# Fitting a Minibinder to Peptidase E

A phenylalanine in a loop of *Haemophilus influenzae* Peptidase E offers a binder both an aromatic ring to lean on and a backbone to pair with. Our 86-residue minibinder begins by using both. All structures and outcomes here are computed predictions, untested by experiment.

Target sequence: MKNMLLLSSSKYKNTGYLEHTIPWLQNFLADYRGKTIAFVPYAGVSRTFDEYEKTVQNALSDLGMNIVSVHRGKQHRDIIEQADVIAIGGGNTFCLLKQLYEHNLIDIIREKVNNGTPYFGWSAGANVAGSSIMTTNDMPITYPPSFQALQLFPHQINPHFISGKMQGHNGESREERLAEFLLVNPTALVYALPEGSALHIQNGMGNRIGRKSYFVLQ

Starting binder: MRLRRATAELDDDDRVVIVVQVTDDGDDDEDSIVVSTVRIPTTLFTHSERERKALDFLRSLGLSPEDFARAERLARSFLDLMIPPD

Predicted complex (target, then binder):
Amino acid sequence: MKNMLLLSSSKYKNTGYLEHTIPWLQNFLADYRGKTIAFVPYAGVSRTFDEYEKTVQNALSDLGMNIVSVHRGKQHRDIIEQADVIAIGGGNTFCLLKQLYEHNLIDIIREKVNNGTPYFGWSAGANVAGSSIMTTNDMPITYPPSFQALQLFPHQINPHFISGKMQGHNGESREERLAEFLLVNPTALVYALPEGSALHIQNGMGNRIGRKSYFVLQ
Amino acid sequence: MRLRRATAELDDDDRVVIVVQVTDDGDDDEDSIVVSTVRIPTTLFTHSERERKALDFLRSLGLSPEDFARAERLARSFLDLMIPPD
């Protein structure tokens, strides 16, 4: 029933914003030309939702779909309810989840996706599709009422995953931080989603797209 | 033996690859890490056979019951998510 595309990042190498995702999204949404994407901009911090909506509309114009941000609705959930597709953008994951709770979007997004509405998200929008946001790389610049996320994917997701330590960096690696999480949460699994990769989940089956992505325990 | 790291992926030859790193109990030294790998061709086996081969591999590693349970969850979740049913 669920049909989801979880994208690690909005950019990869020298490509433009969302450019590397376009062929993947065209396949994912092949039957949806002329239909409407409800866009959730809440992860956007350094730009207005109007600006973020326009950026996404421009970046995804080749899909031949109507893109409208939830902030356009008198009630944001009305835009989700009427949508043919749900998209959640990247930015700060804590800001994203806080506003999903504030606007009461958690339950309606779960209901629509569980009933077959396609979902795609990048960066924060991929992380929030999992069990909780606790495996985001983002600074916790605000606090949502819960870390529980959309729970559309029954595990943790780490977008922008990097294996190993960065040269010259003395702090903990991404893998070391995930290991700490797993010590505290021993029944959890983390899906590592490097830049340039995506996970397509359909009918309970996952298909890797782009660079290798995989489950990790530490 | 203590579980240090485990991964599960599908390689370019459609084999399930499970890699497990273990260390001696109470040993923090990364130089003492032992890496064990199993590669299970997906097209030669049923789902039950793939699970059995993965679990037999994990049993051979001498892990604590807690670490075995964690590795087992990873292997089963990977097979259920990424490998089509028979």
């Amino acid at each position: 029933m669920k049909n989801m595309l979880l994208l690690s990042s909005s950019k990869y190498k020298n490509t433009g914003y969302l450019e590397h995702t376009i062929p993947w999204l065209q396949n994912f949404l092949a039957d949806y030309r002329g239909k409407t994407i409800a866009f959730v901009p809440y992860a956007g911090v350094s730009r207005t939702f109007d600006e973020y909506e326009k950026t996404v509309q421009n970046a995804l114009s080749d899909l031949g779909m109507n893109i409208v941000s939830v902030h356009r609705g008198k009630q944001h959930r009305d835009i989700i309810e009427q949508a043919d597709v749900i998209a959640i953008g990247g930015g700060n994951t804590f800001c994203l989840l806080k506003q999903l709770y504030e606007h009461n979007l958690i339950d309606i997004i779960r209901e629509k996706v569980n009933n077959g509405t396609p979902y795609f998200g990048w960066s924060a929008g991929a992380n929030v599709a999992g069990s909780s946001i606790m495996t985001t790389n983002d600074m916790p610049i605000t606090y949502p009422p819960s870390f529980q996320a959309l729970q559309l994917f029954p595990h943790q997701i780490n977008p922008h995953f990097i294996s190993g330590k960065m040269q010259g960096h003395n702090g903990e690696s991404r893998e070391e931080r995930l290991a700490e999480f797993l010590l505290v949460n021993p029944t959890a699994l983390v899906y590592a989603l490097p830049e340039g990769s995506a996970l397509h989940i359909q009918n309970g089956m996952g298909n890797r797209i782009g660079r290798k992505s995989y489950f990790v325990l530490q | 033996m203590r579980l240090r790291r485990a991964t599960a992926e599908l390689d370019d030859d459609d084999r399930v690859v499970i890699v497990v790193q273990v260390t001696d109990d109470g040993d923090d030294d990364e130089d003492s890490i032992v890496v064990s790998t199993v590669r299970i061709p997906t097209t030669l086996f049923t789902h039950s056979e793939r699970e059995r081969k993965a679990l037999d591999f994990l049993r051979s590693l001498g892990l604590s019951p807690e670490d075995f349970a964690r590795a087992e969850r990873l292997a089963r979740s990977f097979l259920d998510l990424m490998i089509p049913p028979d």

The binder's first strand forms backbone hydrogen bonds with that residue, Phe215, and with target Leu217. Its second helix covers their side chains and extends toward target Leu199 and Gly206. Each candidate mutates the template, meaning the best design so far.

## 1. Ala6Ile and Arg73Tyr

Relative to the template, is the Ala6Ile, Arg73Tyr candidate a tighter or a looser binder?

Prediction: Much looser. In the template, Ala6 pairs with the backbone of target Leu217, while Arg73 hydrogen-bonds to the backbone of target Pro186 and Thr187. The candidate cannot be placed reliably, so neither mutation can be singled out.

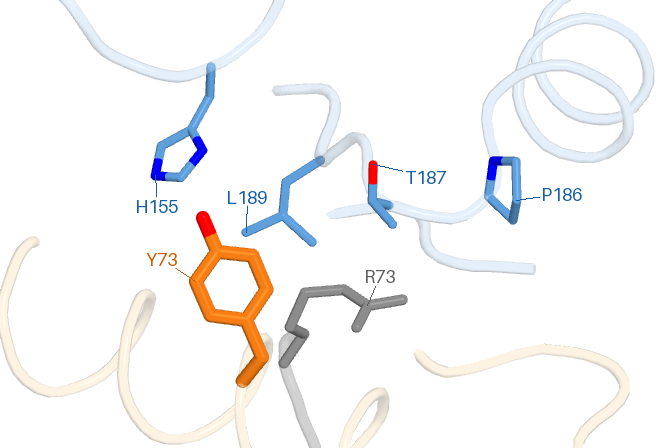
Arg73Tyr near target His155, Pro186 and Thr187, with the old side chain gray, the new orange and target residues blue. Each close-up shows one of several predicted models, with close polar atoms joined by dashes; the text follows the consensus of the predictions, so the two can differ.

## 2. Arg5Asn

Is the Arg5Asn candidate worse at binding than the template?

Prediction: Yes, worse. Arg5, on the binder's first strand, forms a salt bridge with target Glu175. Short, neutral asparagine cannot replace that charge pairing, a plausible cause, although its own contacts are uncertain.

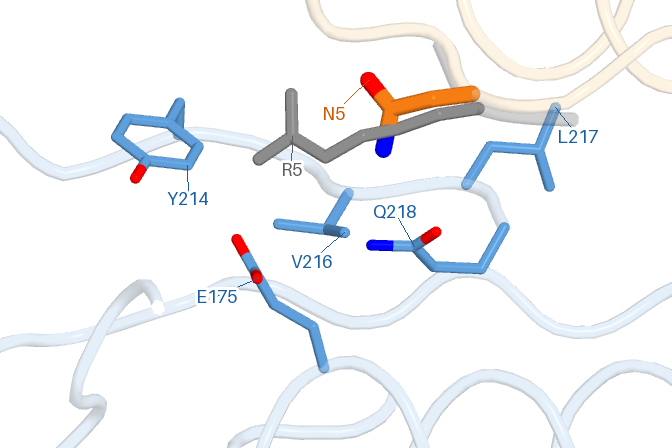
Arg5Asn near target Glu175, Leu217 and Gln218.

## 3. Ala71Met, Arg73Trp and Met82Trp

What is the net effect of Ala71Met, Arg73Trp and Met82Trp on binding?

Prediction: A large loss. Along the template's second helix, Ala71 grazes target Leu217, Arg73 bonds to the target backbone, and Met82 rests against target Leu199 and Gly206. The added bulk may crowd this face, but no dependable complex emerges to check.

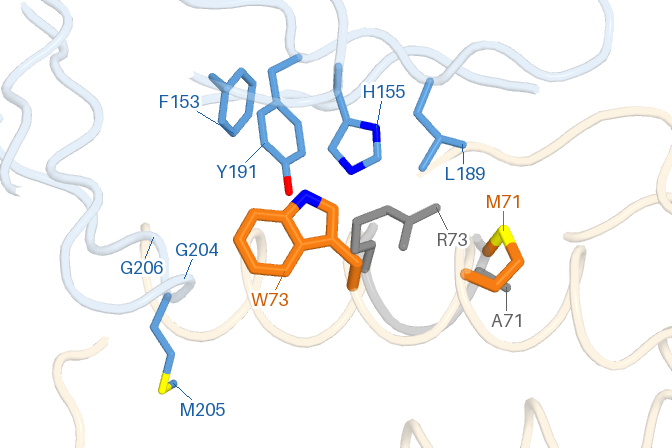
Arg73Trp and Ala71Met near target Phe153, His155 and Tyr191, with the old binder overlaid on the new pose.

## 4. Ala8Tyr and Leu74Phe

How do Ala8Tyr and Leu74Phe change affinity?

Prediction: They probably lower it sharply. Binder Ala8 pairs with the backbone of target Phe215, and binder Leu74 lies across target Phe215, Val216 and Leu217. The new rings may not fit where strand and helix converge, though their placement is unresolved.

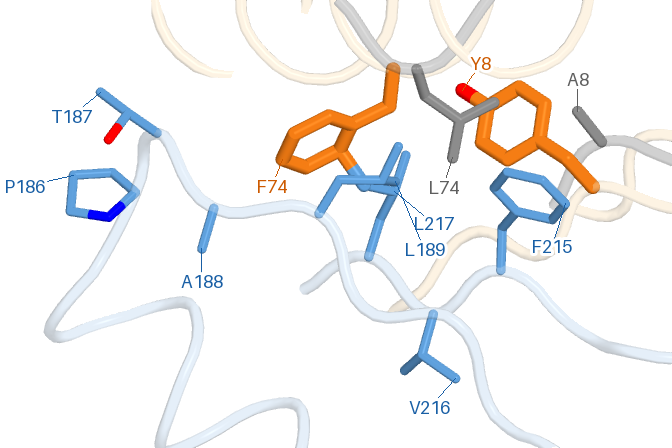
Leu74Phe and Ala8Tyr near target Leu189, Phe215 and Leu217.

## 5. Met82Phe

Is Met82Phe likely to make the binder stickier?

Prediction: Yes, likely stickier. Phenylalanine keeps methionine's contacts with target Leu199 and Gly206 and adds Tyr191 and Arg208, suggesting that its flat ring fills this patch better. Elsewhere, binder Glu9 gains a salt bridge with target Lys212, binder Ser77 meets target Phe215 as binder Phe78 recedes, and contacts with target Val216 fade. This candidate becomes the template.

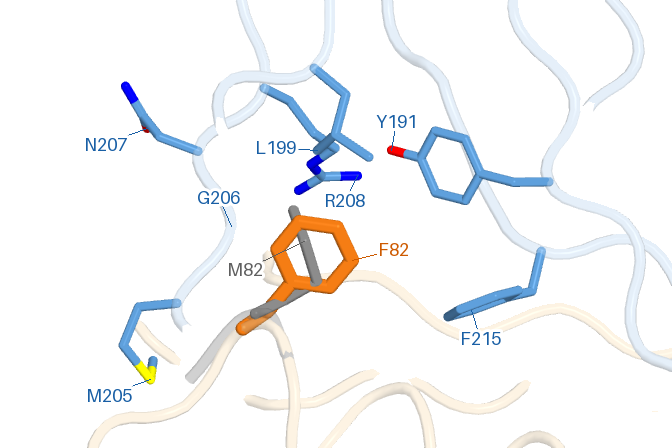
Met82Phe near target Tyr191, Leu199, Gly206 and Arg208.

## 6. Ala6Met, Arg70Phe and Phe82Glu

Do Ala6Met, Arg70Phe and Phe82Glu improve complementarity at the interface?

Prediction: No, binding worsens greatly. Binder Ala6 and Arg70 both touch target Leu217, and Arg70 also bonds to the backbone of target Gln218. Putting a charge into the largely hydrophobic seat of binder Phe82 looks costly, but without a trustworthy complex the blame stays open.

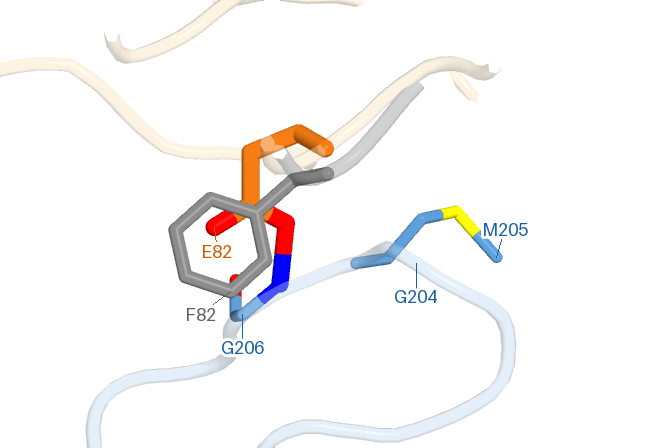
Phe82Glu near target Gly204, Met205 and Gly206, with the old binder overlaid on the new pose.

## 7. Arg4Asn, Leu10Gly and Phe78Leu

Do Arg4Asn, Leu10Gly and Phe78Leu give a tighter or a looser binder?

Prediction: Far looser. The original residues only brush the target, at Leu217 and Gln218, Arg208, and Phe215 respectively, and the new arrangement is uncertain. Contacts do not explain the loss; perhaps flexible glycine destabilizes the binder's first strand.

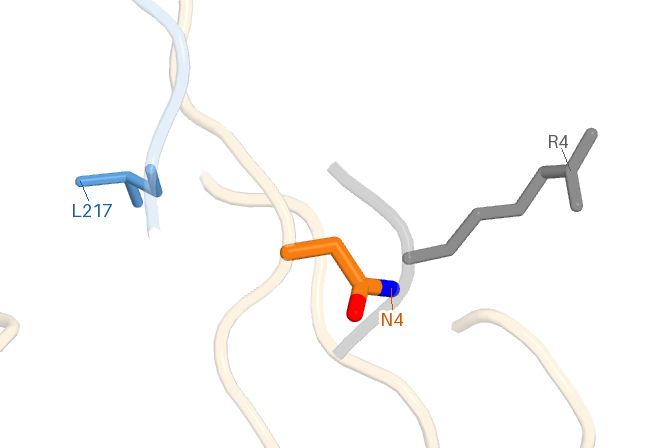
Arg4Asn near target Leu217.

## 8. Leu81Gln

Does the Leu81Gln candidate bind worse than the template?

Prediction: Yes, much worse. Binder Leu81 nestles against target Phe153 and Phe215 while its backbone bonds to target Gly206. With glutamine, no convincing complex forms, presumably because a polar amide suits those aromatic neighbors poorly.

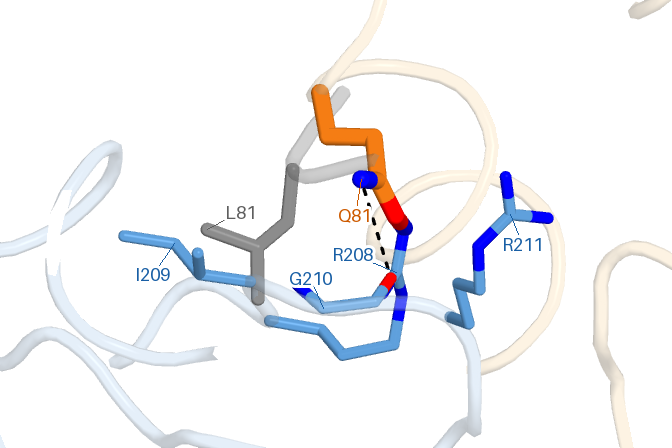
Leu81Gln near target Arg208, Ile209 and Arg211, with the old binder overlaid on the new pose.

## 9. Asp24Pro and Arg73Tyr

What is the net effect of Asp24Pro and Arg73Tyr on binding?

Prediction: Essentially none. Binder loop position 24 makes no lasting target contact either way. Arg73 touches target Thr187 and Leu189; tyrosine keeps Leu189 and trades Thr187 for a hydrogen bond to target His155, apparently an even exchange. The template stays. This casts suspicion on Ala6Ile in candidate 1, although that template differs.

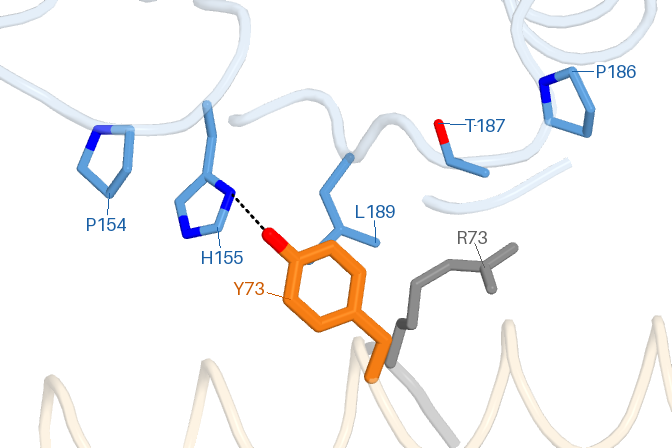
Arg73Tyr near target His155, Thr187 and Leu189.

## 10. Phe78Trp

How does Phe78Trp change affinity?

Prediction: It probably lowers it greatly. Phe78, in the binder's second helix, now only skims target Phe215, so lost contact explains little. The larger ring may disturb the binder's own packing, but the model cannot position this candidate with confidence.

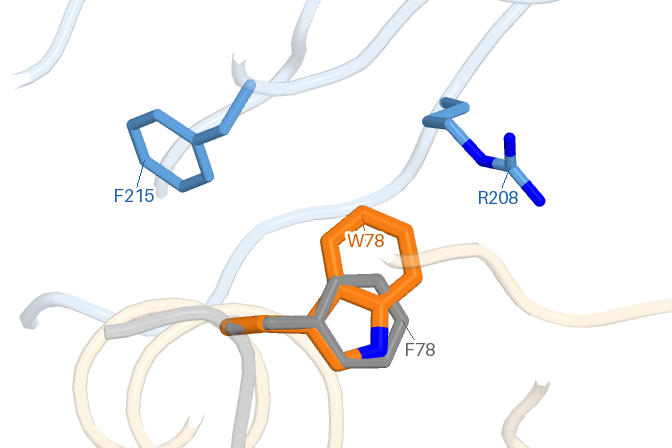
Phe78Trp near target Arg208 and Phe215.

## 11. Ala6Met and Glu9Asp

Are Ala6Met and Glu9Asp likely to make the binder stickier?

Prediction: Yes, likely stickier. Binder Met6 preserves alanine's backbone pairing and packing with target Leu217. Asp9 keeps the salt bridge to target Lys212, settles against it, and also bridges to target Arg208. Better charge pairing or a larger nonpolar side chain could be responsible. Both mutations enter the template.

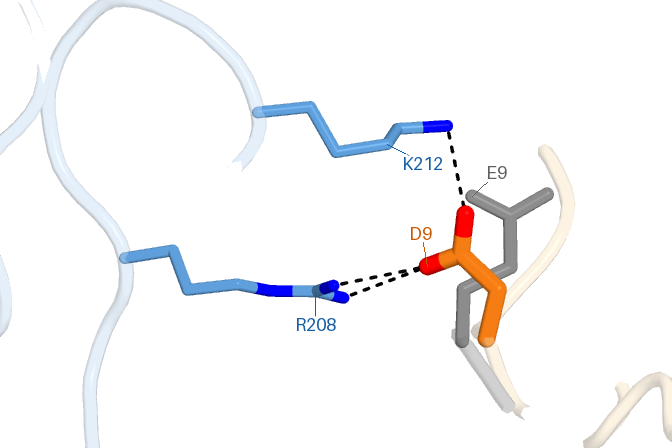
Glu9Asp near target Arg208 and Lys212.

## 12. Leu74Phe

Does Leu74Phe improve complementarity?

Prediction: No, binding worsens. Leucine spans target Phe215 and Leu217, whereas phenylalanine retains only Phe215. Binder Arg70 shifts toward target Gln218, and binder Met6 loses its backbone bond to Leu217. The ring seems to displace the neighboring strand.

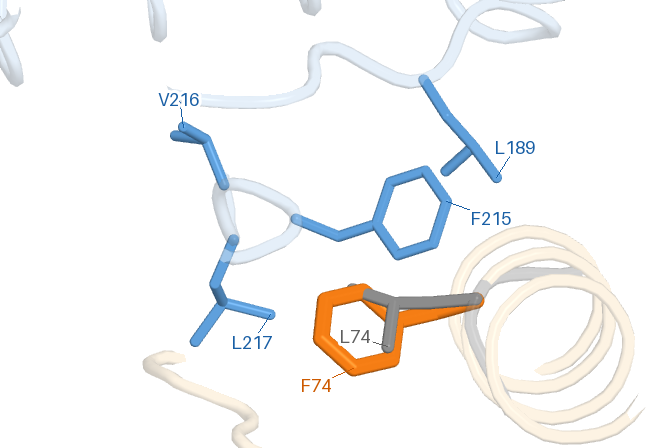
Leu74Phe near target Phe215 and Leu217.

## 13. Leu10Ile, Gln21Trp and Ser77Ala

Is the Leu10Ile, Gln21Trp, Ser77Ala candidate a tighter or a looser binder?

Prediction: Tighter. The contacts do not show why: before and after, binder position 10 grazes target Arg208, position 21 in the second strand has no persistent target partner, and position 77 touches target Phe215. Alanine may suit that ring better than polar serine, or isoleucine may stabilize the first strand. All three mutations join the template.

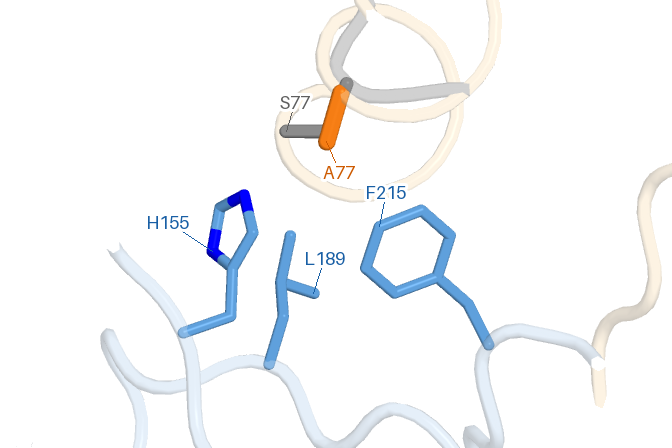
Ser77Ala near target His155, Leu189 and Phe215.

## 14. Leu3Met, Ile10Asp and Pro85Leu

Is the Leu3Met, Ile10Asp, Pro85Leu candidate worse at binding?

Prediction: Yes, far worse. Binder Leu3 rests on target Leu217, while Ile10 and Pro85 lightly touch target Arg208 and Met205, respectively. No reliable arrangement emerges. Aspartate, like glycine in candidate 7, is a poor strand former, which may matter at position 10.

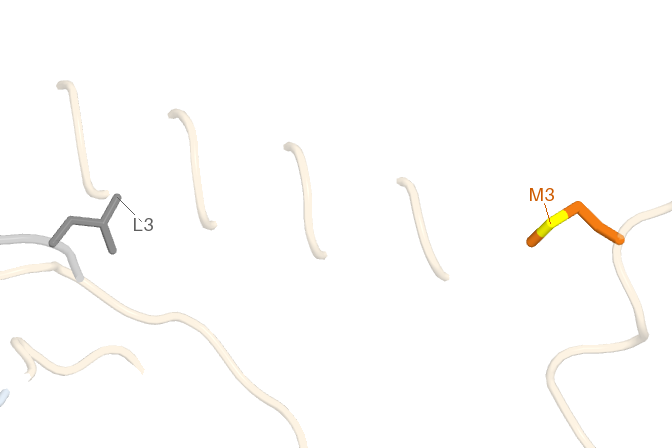
Leu3Met, with the old binder overlaid on the new pose and no target residue near enough to draw.

## 15. Asp9Glu and Leu74Trp

What is the net effect of Asp9Glu and Leu74Trp on binding?

Prediction: A large loss. Binder Glu9 keeps both salt bridges but loses its packing against target Lys212. Trp74 adds target Leu189 to leucine's contacts, yet binder Met6 again loses its backbone bond to target Leu217. The echo of candidate 12 suggests excess bulk at position 74, though Asp9Glu may contribute.

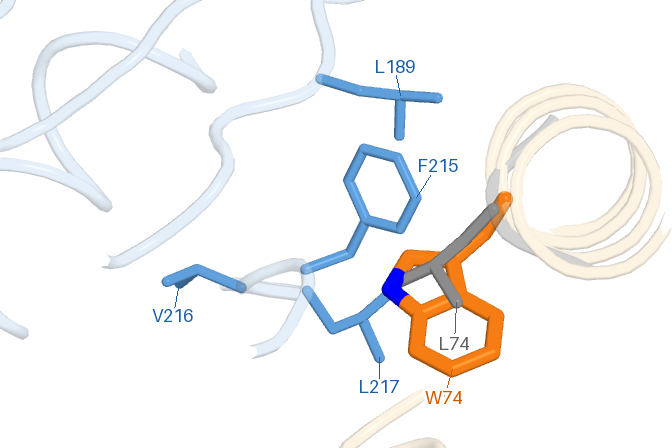
Leu74Trp near target Leu189, Phe215 and Leu217.

## 16. Arg5His and Pro85Val

How do Arg5His and Pro85Val change affinity?

Prediction: They probably lower it steeply. Binder Arg5 by now only brushes target Leu217 and Gln218; histidine bonds to the former's backbone and leans on the latter. Binder Val85 loses proline's faint contact with target Met205, and binder Arg70 leaves Leu217. These small shifts do not explain so large a drop.

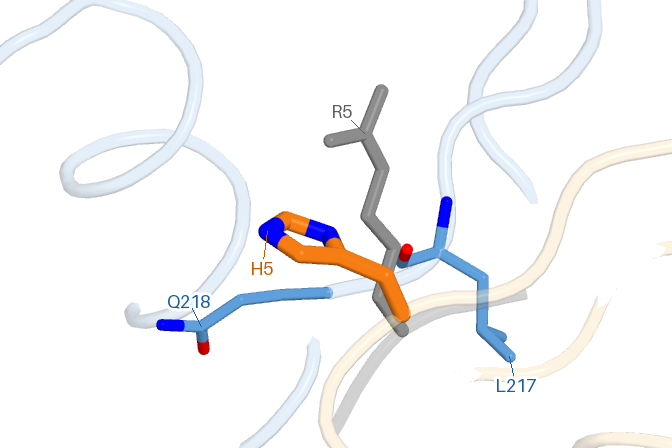
Arg5His near target Leu217 and Gln218.

## What does this target want?

The best design is candidate 13, carrying Ala6Met, Glu9Asp, Leu10Ile, Gln21Trp, Ser77Ala and Met82Phe. It is predicted to bind far better than the start, with moderate confidence in its interface.

Final binder: MRLRRMTADIDDDDRVVIVVWVTDDGDDDEDSIVVSTVRIPTTLFTHSERERKALDFLRSLGLSPEDFARAERLARAFLDLFIPPD

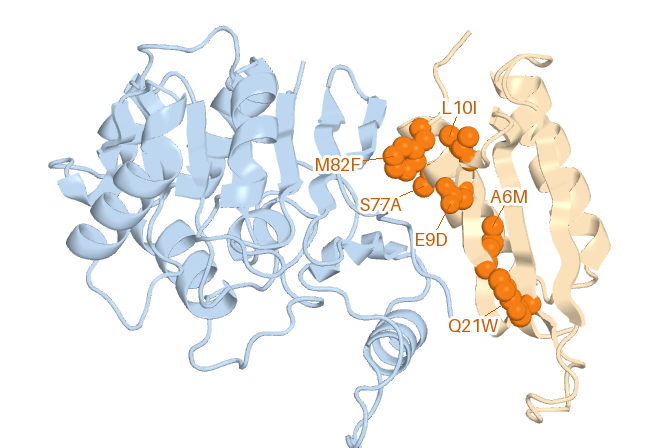
The final complex, with the target pale blue, the binder pale orange and side chains changed from the start as orange spheres.

The predictions favor a nonpolar helix face with closely matched sizes: binder Leu74 across target Phe215 and Leu217, Leu81 against target Phe153 and Phe215, and Phe82 beside target Tyr191 and Leu199. Small Ala77 fits too, though its benefit is not isolated. On the binder's first strand, they favor backbone pairing from position 6 to target Leu217, an acidic residue at 9 facing target Arg208 and Lys212, and probably a hydrophobic strand former at 10.

They disfavor aromatic rings at binder position 74, tryptophan at 78 and polar glutamine at 81, and, less certainly, a charge at 82 or replacing Arg5. Added contacts appear to be a poor bargain when they cost the strand its backbone pairing.